The target was an ECF-subfamily RNA polymerase sigma-70 factor from Longibaculum muris, possibly a single domain of it. Its site combined an exposed strand with neighboring helices and loops. The binder was a nanobody, numbered sequentially here. All structures and effects below came from modelling and remain unverified predictions.

Target sequence: MKKDEIDLLYQKYYYSLFLFAFSLTHQKADAEDLVMNTFVKALLSFEDGNLKAWLYTVLKNEFYNMTKKKKYVYTQTEIHFDCFQSSDDVLKECIHEEHKRWLYKNIYQLPKIEREVILLSVQDDLSDVEISQILNISVNYMRVIRYRVKEKLRKLSIEEDYL

Starting nanobody: QVQLQESGGGLVQAGGSLRLSCAASGRTDSIKYMGWFRQAPGKEREFVAAVDEDGYYLYYADSVKGRFTISRDNAKNTVFLQMNSLKPEDTAVYYCAGKLMFGVKFSPGNFDYWGKGTQVTVSS

The predicted pose of the binder on its target:
């Protein structure tokens, strides 16, 4: 993949990949590293097929491999030095619309499998089979989770408008 | 809601070890971090250690790194604090705590659920 092509794709996919990576790492810096490493692999290795599905698959596999071999250990001093940021601050950097930031804040409160399903489901180019393969779950289970999450978020949106 | 119950506290000689356990019950799947705080008499409650929901990221106060190890058994919703090379200054009530929000700001005000505490006393 040529550098100018990867730059355009980086601009197109960066924030969606980052928001998914952040749901895995709970830390901005590690999420940034995962996304950057994923794009480096695309530059070197991607040839054809659904690029978005490939990017999410590589990102998830890279995170799994990263955490499988060792634990990540930090002190409070290291955390303070490494750009301490709240999830609200991270969302303000990625999302300008207030209503969309509110939605992602609620997504991050969900149990892990629910937030992963919904973060992938908002992607236009991912099929149910591709989402299920990225998450290593059955298609039927993914669909049940997606339905439950969409209902939870719809109810929260109504309550927000009502209040 | 979530209920947290600590166990494993007690009296130990300096240089000794203790293992604290925290069992979580209720709706625990929304907890992003579990951890430990401690409070010595006349002092503010202070952060000791925390672990993320998957057990991959471990966080320590500078004063306990290398001596204390936090771990998590997600199948049993239990978090452990292995405390080695204990010093008299480690004497405190230790509290298990749970955090619902992402972010590595580990102050008492950022944790949502608390255990009742377990006494650890380290004699010289």
């Amino acid at each position: 993949m040529k550098k100018d092509e990867i730059d355009l794709l980086y601009q197109k996919y960066y924030y969606s990949l980052f928001l998914f990576a952040f749901s895995l790492t709970h830390q901005k810096a590690d999420a940034e590293d995962l996304v950057m490493n994923t794009f480096v692999k695309a530059l070197l290795s991607f040839e054809d097929g659904n690029l978005k599905a490939w990017l999410y698959t590589v990102l998830k596999n890279e995170f799994y491999n990263m955490t499988k071999k060792k634990k990540y250990v930090y002190t409070q001093t290291e955390i303070h030095f490494d750009c301490f940021q709240s999830s609200d601050d991270v969302l303000k950097e990625c999302i300008h619309e207030e209503h969309k930031r509110w939605l992602y804040k609620n997504i991050y409160q969900l149990p892990k499998i629910e937030r992963e399903v919904i973060l992938l489901s908002v992607q236009d180019d991912l099929s149910d089979v591709e989402i299920s393969q990225i998450l290593n779950i059955s298609v039927n289970y993914m669909r049940v989770i997606r339905y439950r999450v969409k209902e939870k978020l719809r109810k929260l949106s109504i309550e927000e408008d009502y209040l | 809601q979530v209920q947290l119950q600590e166990s494993g506290g007690g009296l130990v000689q300096a240089g000794g070890s203790l293992r604290l356990s925290c069992a979580a019950s209720g709706r625990t799947d929304s907890i992003k971090y579990m951890g430990w705080f401690r409070q010595a008499p006349g002092k503010e409650r202070e952060f000791v250690a925390a672990v993320d929901e998957d057990g991959y990221y471990l966080y320590y106060a500078d004063s306990v790194k290398g001596r204390f190890t936090i771990s998590r058994d997600n199948a049993k919703n239990t978090v452990f604090l292995q405390m080695n090379s204990l010093k008299p200054e480690d004497t405190a009530v230790y509290y298990c705590a749970g955090k619902l929000m992402f972010g590595v700001k580990f102050s008492p005000g950022n944790f949502d659920y608390w255990g009742k505490g377990t006494q650890v006393t380290v004699s010289s």

Initially, binder residues 56–60, running from CDR2 into the framework, paired with the target's Y72–Q76 stretch, while CDR1 and CDR3 reached target Q109, P111 and R115. Each round made swaps in the parent, the best design so far.

In round 1, our calculations indicated that K32N+M101S+F102I disfavored complex formation. In CDR1, N32 replaced a charge clash with target R115 by a hydrogen bond, and in CDR3, I102 packed broadly around target H26. However, the small S101 only grazed target Q109, and binder V104 left target I79, losses that may have outweighed the gains.

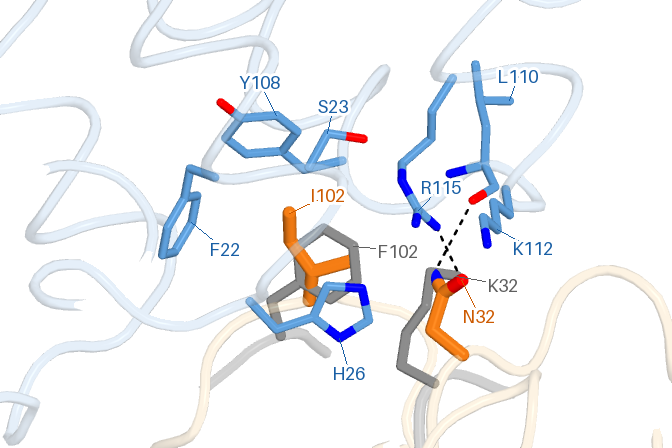
F102I and K32N near target H26, Y108 and R115, with old side chains gray, new ones orange and target residues blue. These views use one predicted model apiece and draw its polar contacts as dashes; the text counts only contacts that most of the models share.

In round 2, Y33Q+D52L+M101S produced looser predicted binding than the parent. L52 in CDR2 gained packing on target H26, but Q33 in CDR1 made no lasting contact. S101 again gave up methionine's packing on target Q109, and binder F102 lost target Y108.

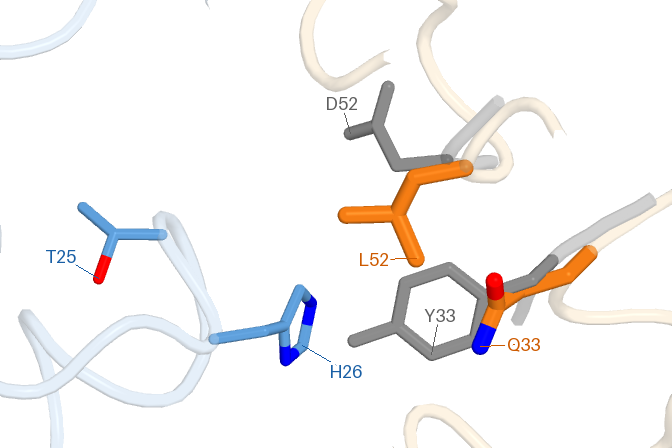
D52L and Y33Q beside target T25 and H26.

In round 3, G55L+F102Y+F106L seemed highly unfavorable to binding in the model. No reliable pose emerged, so contacts could not explain it. The backbone of G55 had hydrogen-bonded to target K71, and leucine may not have suited that conformation.

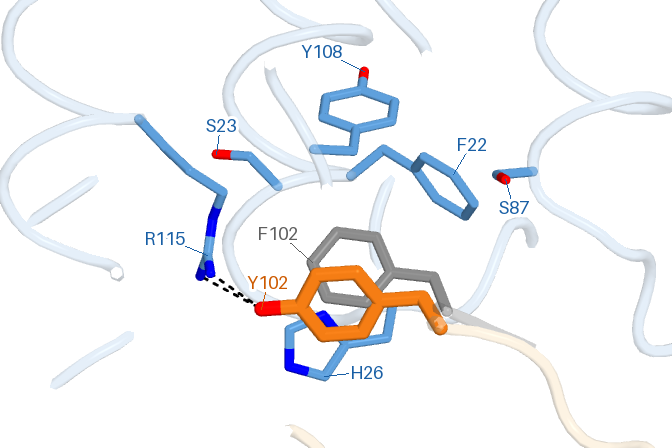
F102Y with target F22, H26, Y108 and R115.

In round 4, Y59I+F102Y+F106N hurt predicted binding. Y102 hydrogen-bonded to target H26 and Q109, but I59 lost tyrosine's bond to target Q27 and its packing on Y74. The polar N106 in CDR3 left target I79, as did binder V104, probably uncovering a hydrophobic patch.

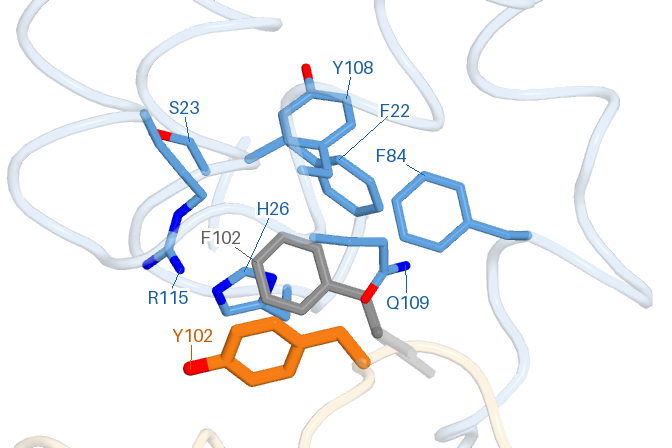
F102Y with target H26, Q109 and R115.

In round 5, the D52N+E53S+F102P variant was expected to bind far less tightly than the parent. N52 remained marginal, while the short, neutral S53 lost glutamate's salt bridge to target R115 and hydrogen bond to H26. P102 kept some packing but also left R115, and binder K32 lost target Q109.

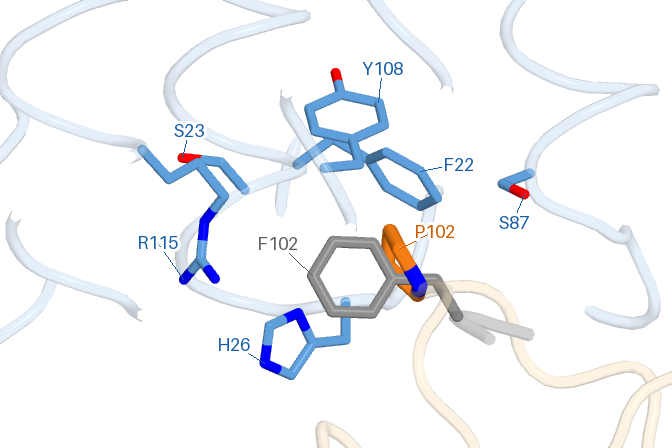
F102P among target F22, H26, S87 and Y108.

Round 6 tried K32W+Y56W+M101Y; binding dropped, per the model. W56 and Y101 kept their predecessors' contacts. W32 moved from target Q109 onto H26, Y108 and R115, while binder F102 lost R115. The two rings may have competed for space, though the contacts gave no clear cause.

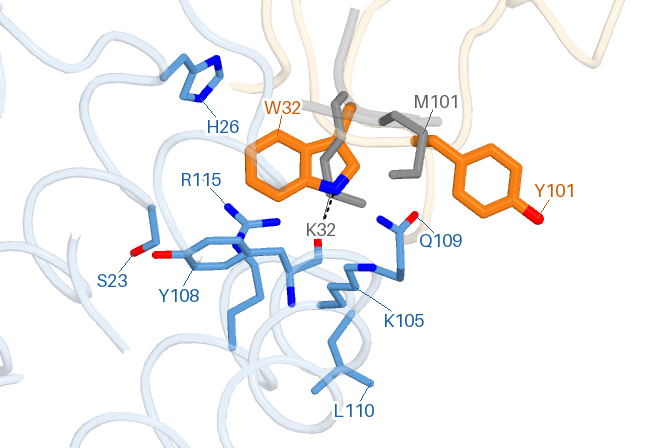
K32W and M101Y near target H26, Y108, Q109 and R115.

In round 7, calculations indicated that K32Y+Y33F+Y57M was roughly neutral toward complex formation. Y32 hydrogen-bonded to target H26 and R115, and F33 made no stable contact. M57 touched H26 but lost tyrosine's packing on target T25, Y72 and Y74 and its bond to D30. Gains and losses apparently cancelled, and the parent stayed.

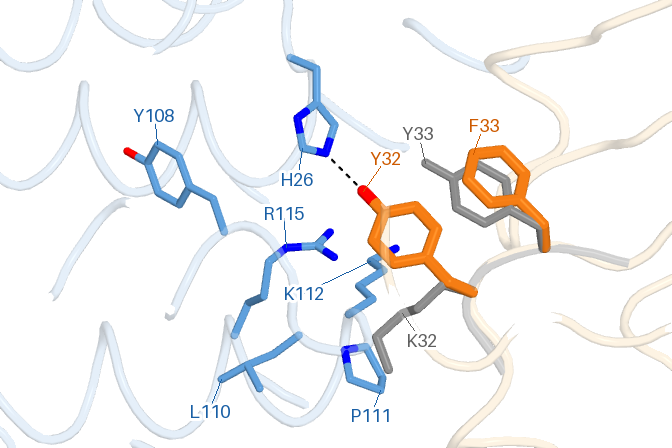
K32Y and Y33F near target H26, L110 and R115, with the old binder laid onto the new pose.

In round 8, K32Y+M101G+F102Y gave much looser predicted binding. The model found no dependable pose to interpret. Y32 had been tolerated in round 7, and Y102 had allowed a pose in round 4, so suspicion fell on the combination or on glycine loosening CDR3.

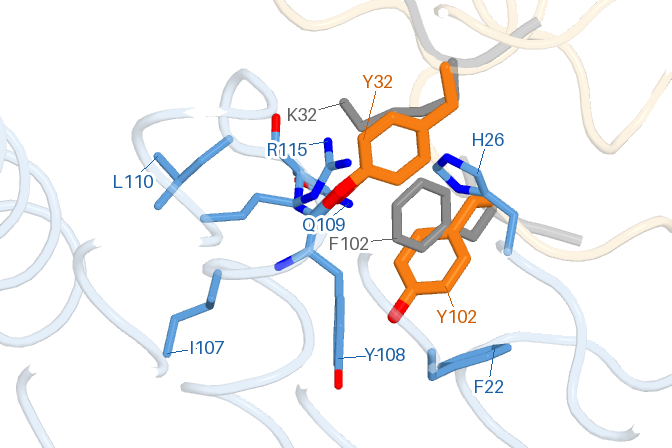
F102Y and K32Y with target H26, Y108, Q109 and R115.

In round 9, L58Q+V104Y appeared strongly unfavorable to computed binding. L58 had packed on target K71 and V73 and made backbone hydrogen bonds to Y72 and Y74, whereas the polar Q58 merely brushed the strand. The bulkier Y104 lost target I79. Losing the strand pairing was plausibly the larger cost.

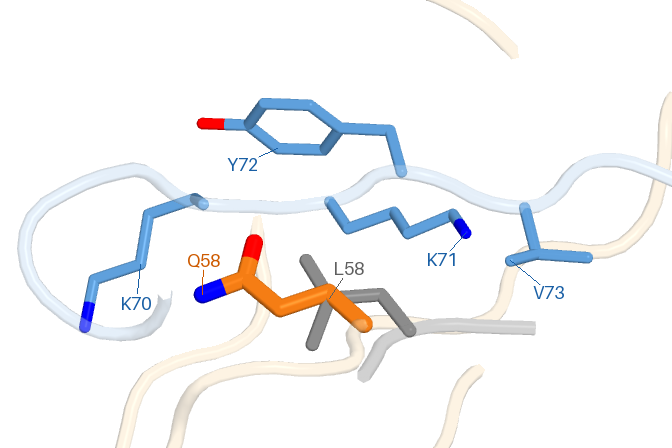
L58Q beside target K70, K71, Y72 and V73.

In round 10, K32N+M101I+F102K helped predicted binding and became the parent. K102 hydrogen-bonded to target H26 and packed on Q109, although it put a positive charge near R115. N32 removed a similar clash but made little contact, and I101 lost Q109. The pose shifted, with binder D29 bonding to target Y141 and binder D54 packing on target F63, which may explain more than any one swap.

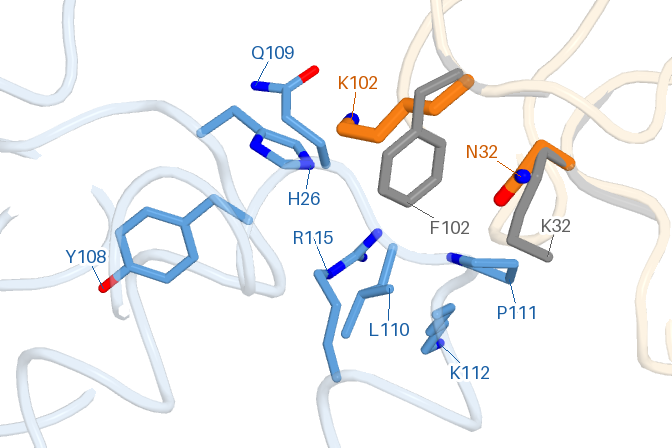
F102K and K32N near target H26, Q109 and R115, with the old binder laid onto the new pose.

In round 11, the D54Q+Y56M+L58M variant was predicted to bind far less tightly than its parent. Neutral Q54 lost the salt bridge to target K112. M56 kept its backbone pairing but lost tyrosine's hydrogen bond to target D30 and packing on T25, F63 and K70. M58 preserved leucine's contacts, making it the least likely cause.

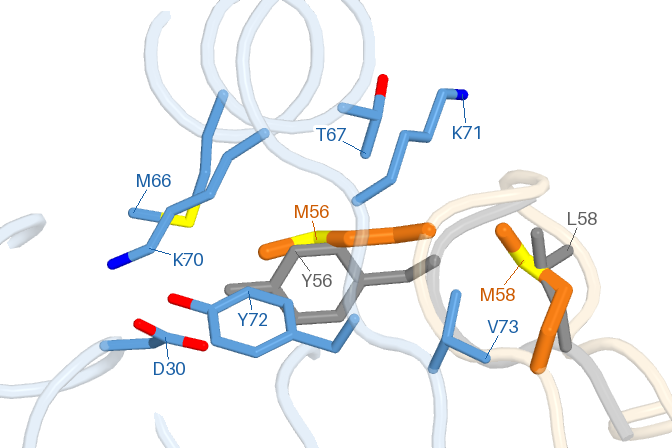
Y56M and L58M with target D30, M66, T67, Y72 and V73.

Round 12 tried D54Y+L100S; binding rose, per the model, and both swaps were carried forward. Y54 gave up the salt bridge to target K112, but its longer side chain added packing on L24 and hydrogen bonds to R115 and E116. Binder D29 also gained a salt bridge to target R148. Position 100 in CDR3 made no steady contact before or after, so any effect there was probably indirect.

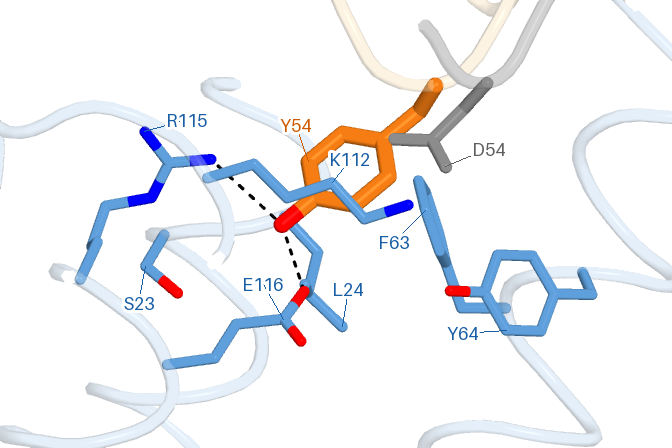
D54Y among target L24, F63, K112, R115 and E116.

In round 13, calculations indicated that S30G+K102W disfavored complex formation. W102 removed the charge near target R115 and engaged H26 and Q109, while binder position 30 still only skimmed target P111. However, binder Y54 lost its bond to R115 and its packing on target E116. That loss, or a more flexible CDR1 with glycine, may have been responsible.

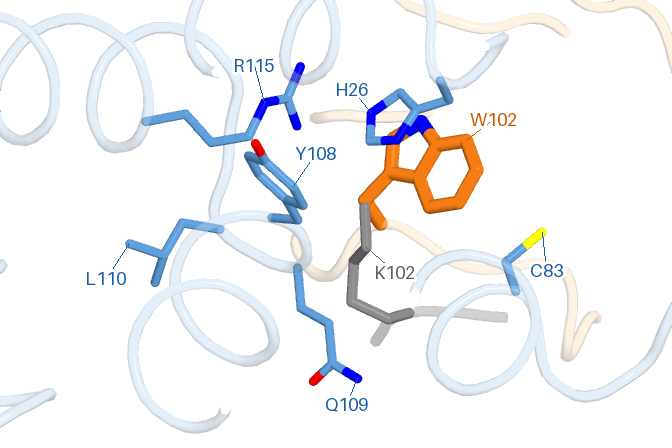
K102W near target H26, Q109 and R115.

In round 14, Y54D+I101L+K102W produced tighter predicted binding and became the parent. D54 restored the salt bridge to target K112, and L101 packed on Q109, which I101 had not. W102 packed on target H26 and Q109, hydrogen-bonding to the former and to the latter's backbone. Binder N32 gained bonds to the backbone of target Q109 and L110. W102 had made the same contacts in round 13, so its value seemed to depend on the accompanying residues.

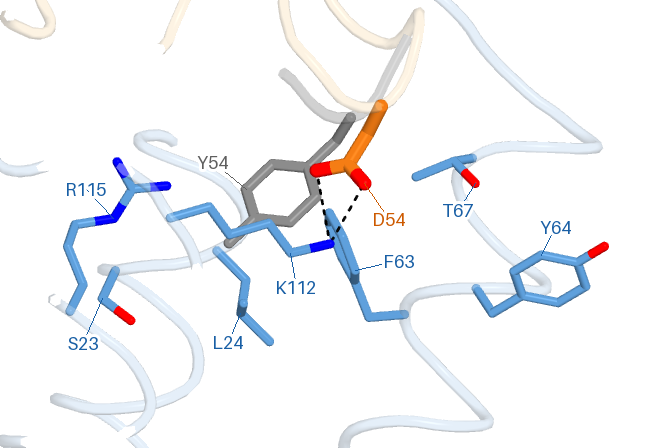
Y54D near target F63, K112 and R115.

In round 15, Y57W+W102F seemed highly unfavorable to modelled binding. W57 still packed on target Y72, Y74 and F84, but lost tyrosine's hydrogen bonds to Q27 and the T25 backbone, along with packing on T25 and H26. F102 kept its packing but, lacking the indole NH, lost the bond to H26. Together the swaps stripped polar contacts from one small region, a likely reason for the drop.

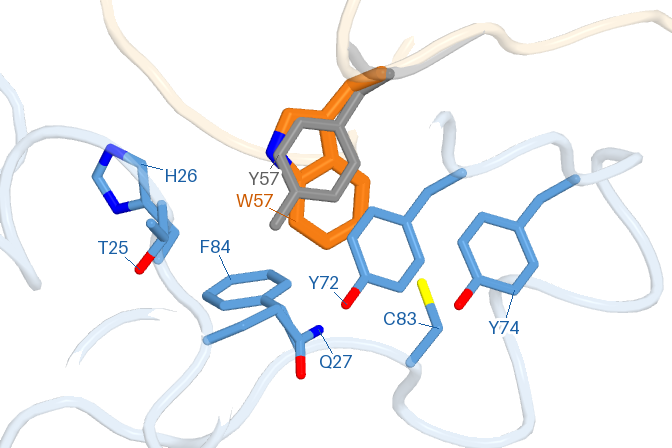
Y57W among target T25, H26, Q27, Y72, Y74 and F84.

The best design overall came from round 14 and differed from the start by K32N+L100S+M101L+F102W. Its predicted binding was far better than the start's, with a confidently modelled interface.

Final nanobody: QVQLQESGGGLVQAGGSLRLSCAASGRTDSINYMGWFRQAPGKEREFVAAVDEDGYYLYYADSVKGRFTISRDNAKNTVFLQMNSLKPEDTAVYYCAGKSLWGVKFSPGNFDYWGKGTQVTVSS

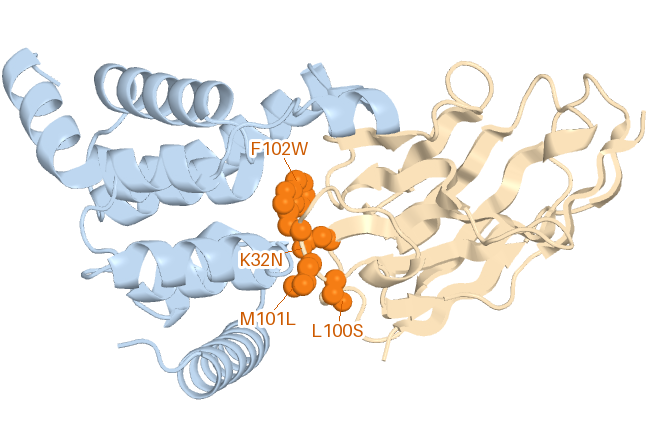
The whole final complex, with the target pale blue, the binder pale orange and side chains that differ from the start as orange spheres.

Although no swap was tested alone, the predictions favored keeping binder residues 56–60 paired with the target strand. That meant a nonpolar residue at 58 against target V73 and tyrosines at 56, 57 and 59, the first two supplying hydrogen bonds to target D30, T25 and Q27 as well as packing. Binder V104 and F106 provided hydrophobic cover for target I79.

On the basic side of the site, the predictions favored binder D29 facing target R148, D54 facing K112 (tyrosine was a workable alternative) and neutral N32 beside R115. At target Q109 and H26, they favored leucine at binder position 101 together with tryptophan at 102, which could both pack and donate a hydrogen bond. They leaned against serine or glycine at 101, polar replacements at 58 or 106, and losing the acid at 53. Extra contacts in one place often failed to make up for disturbing established ones elsewhere.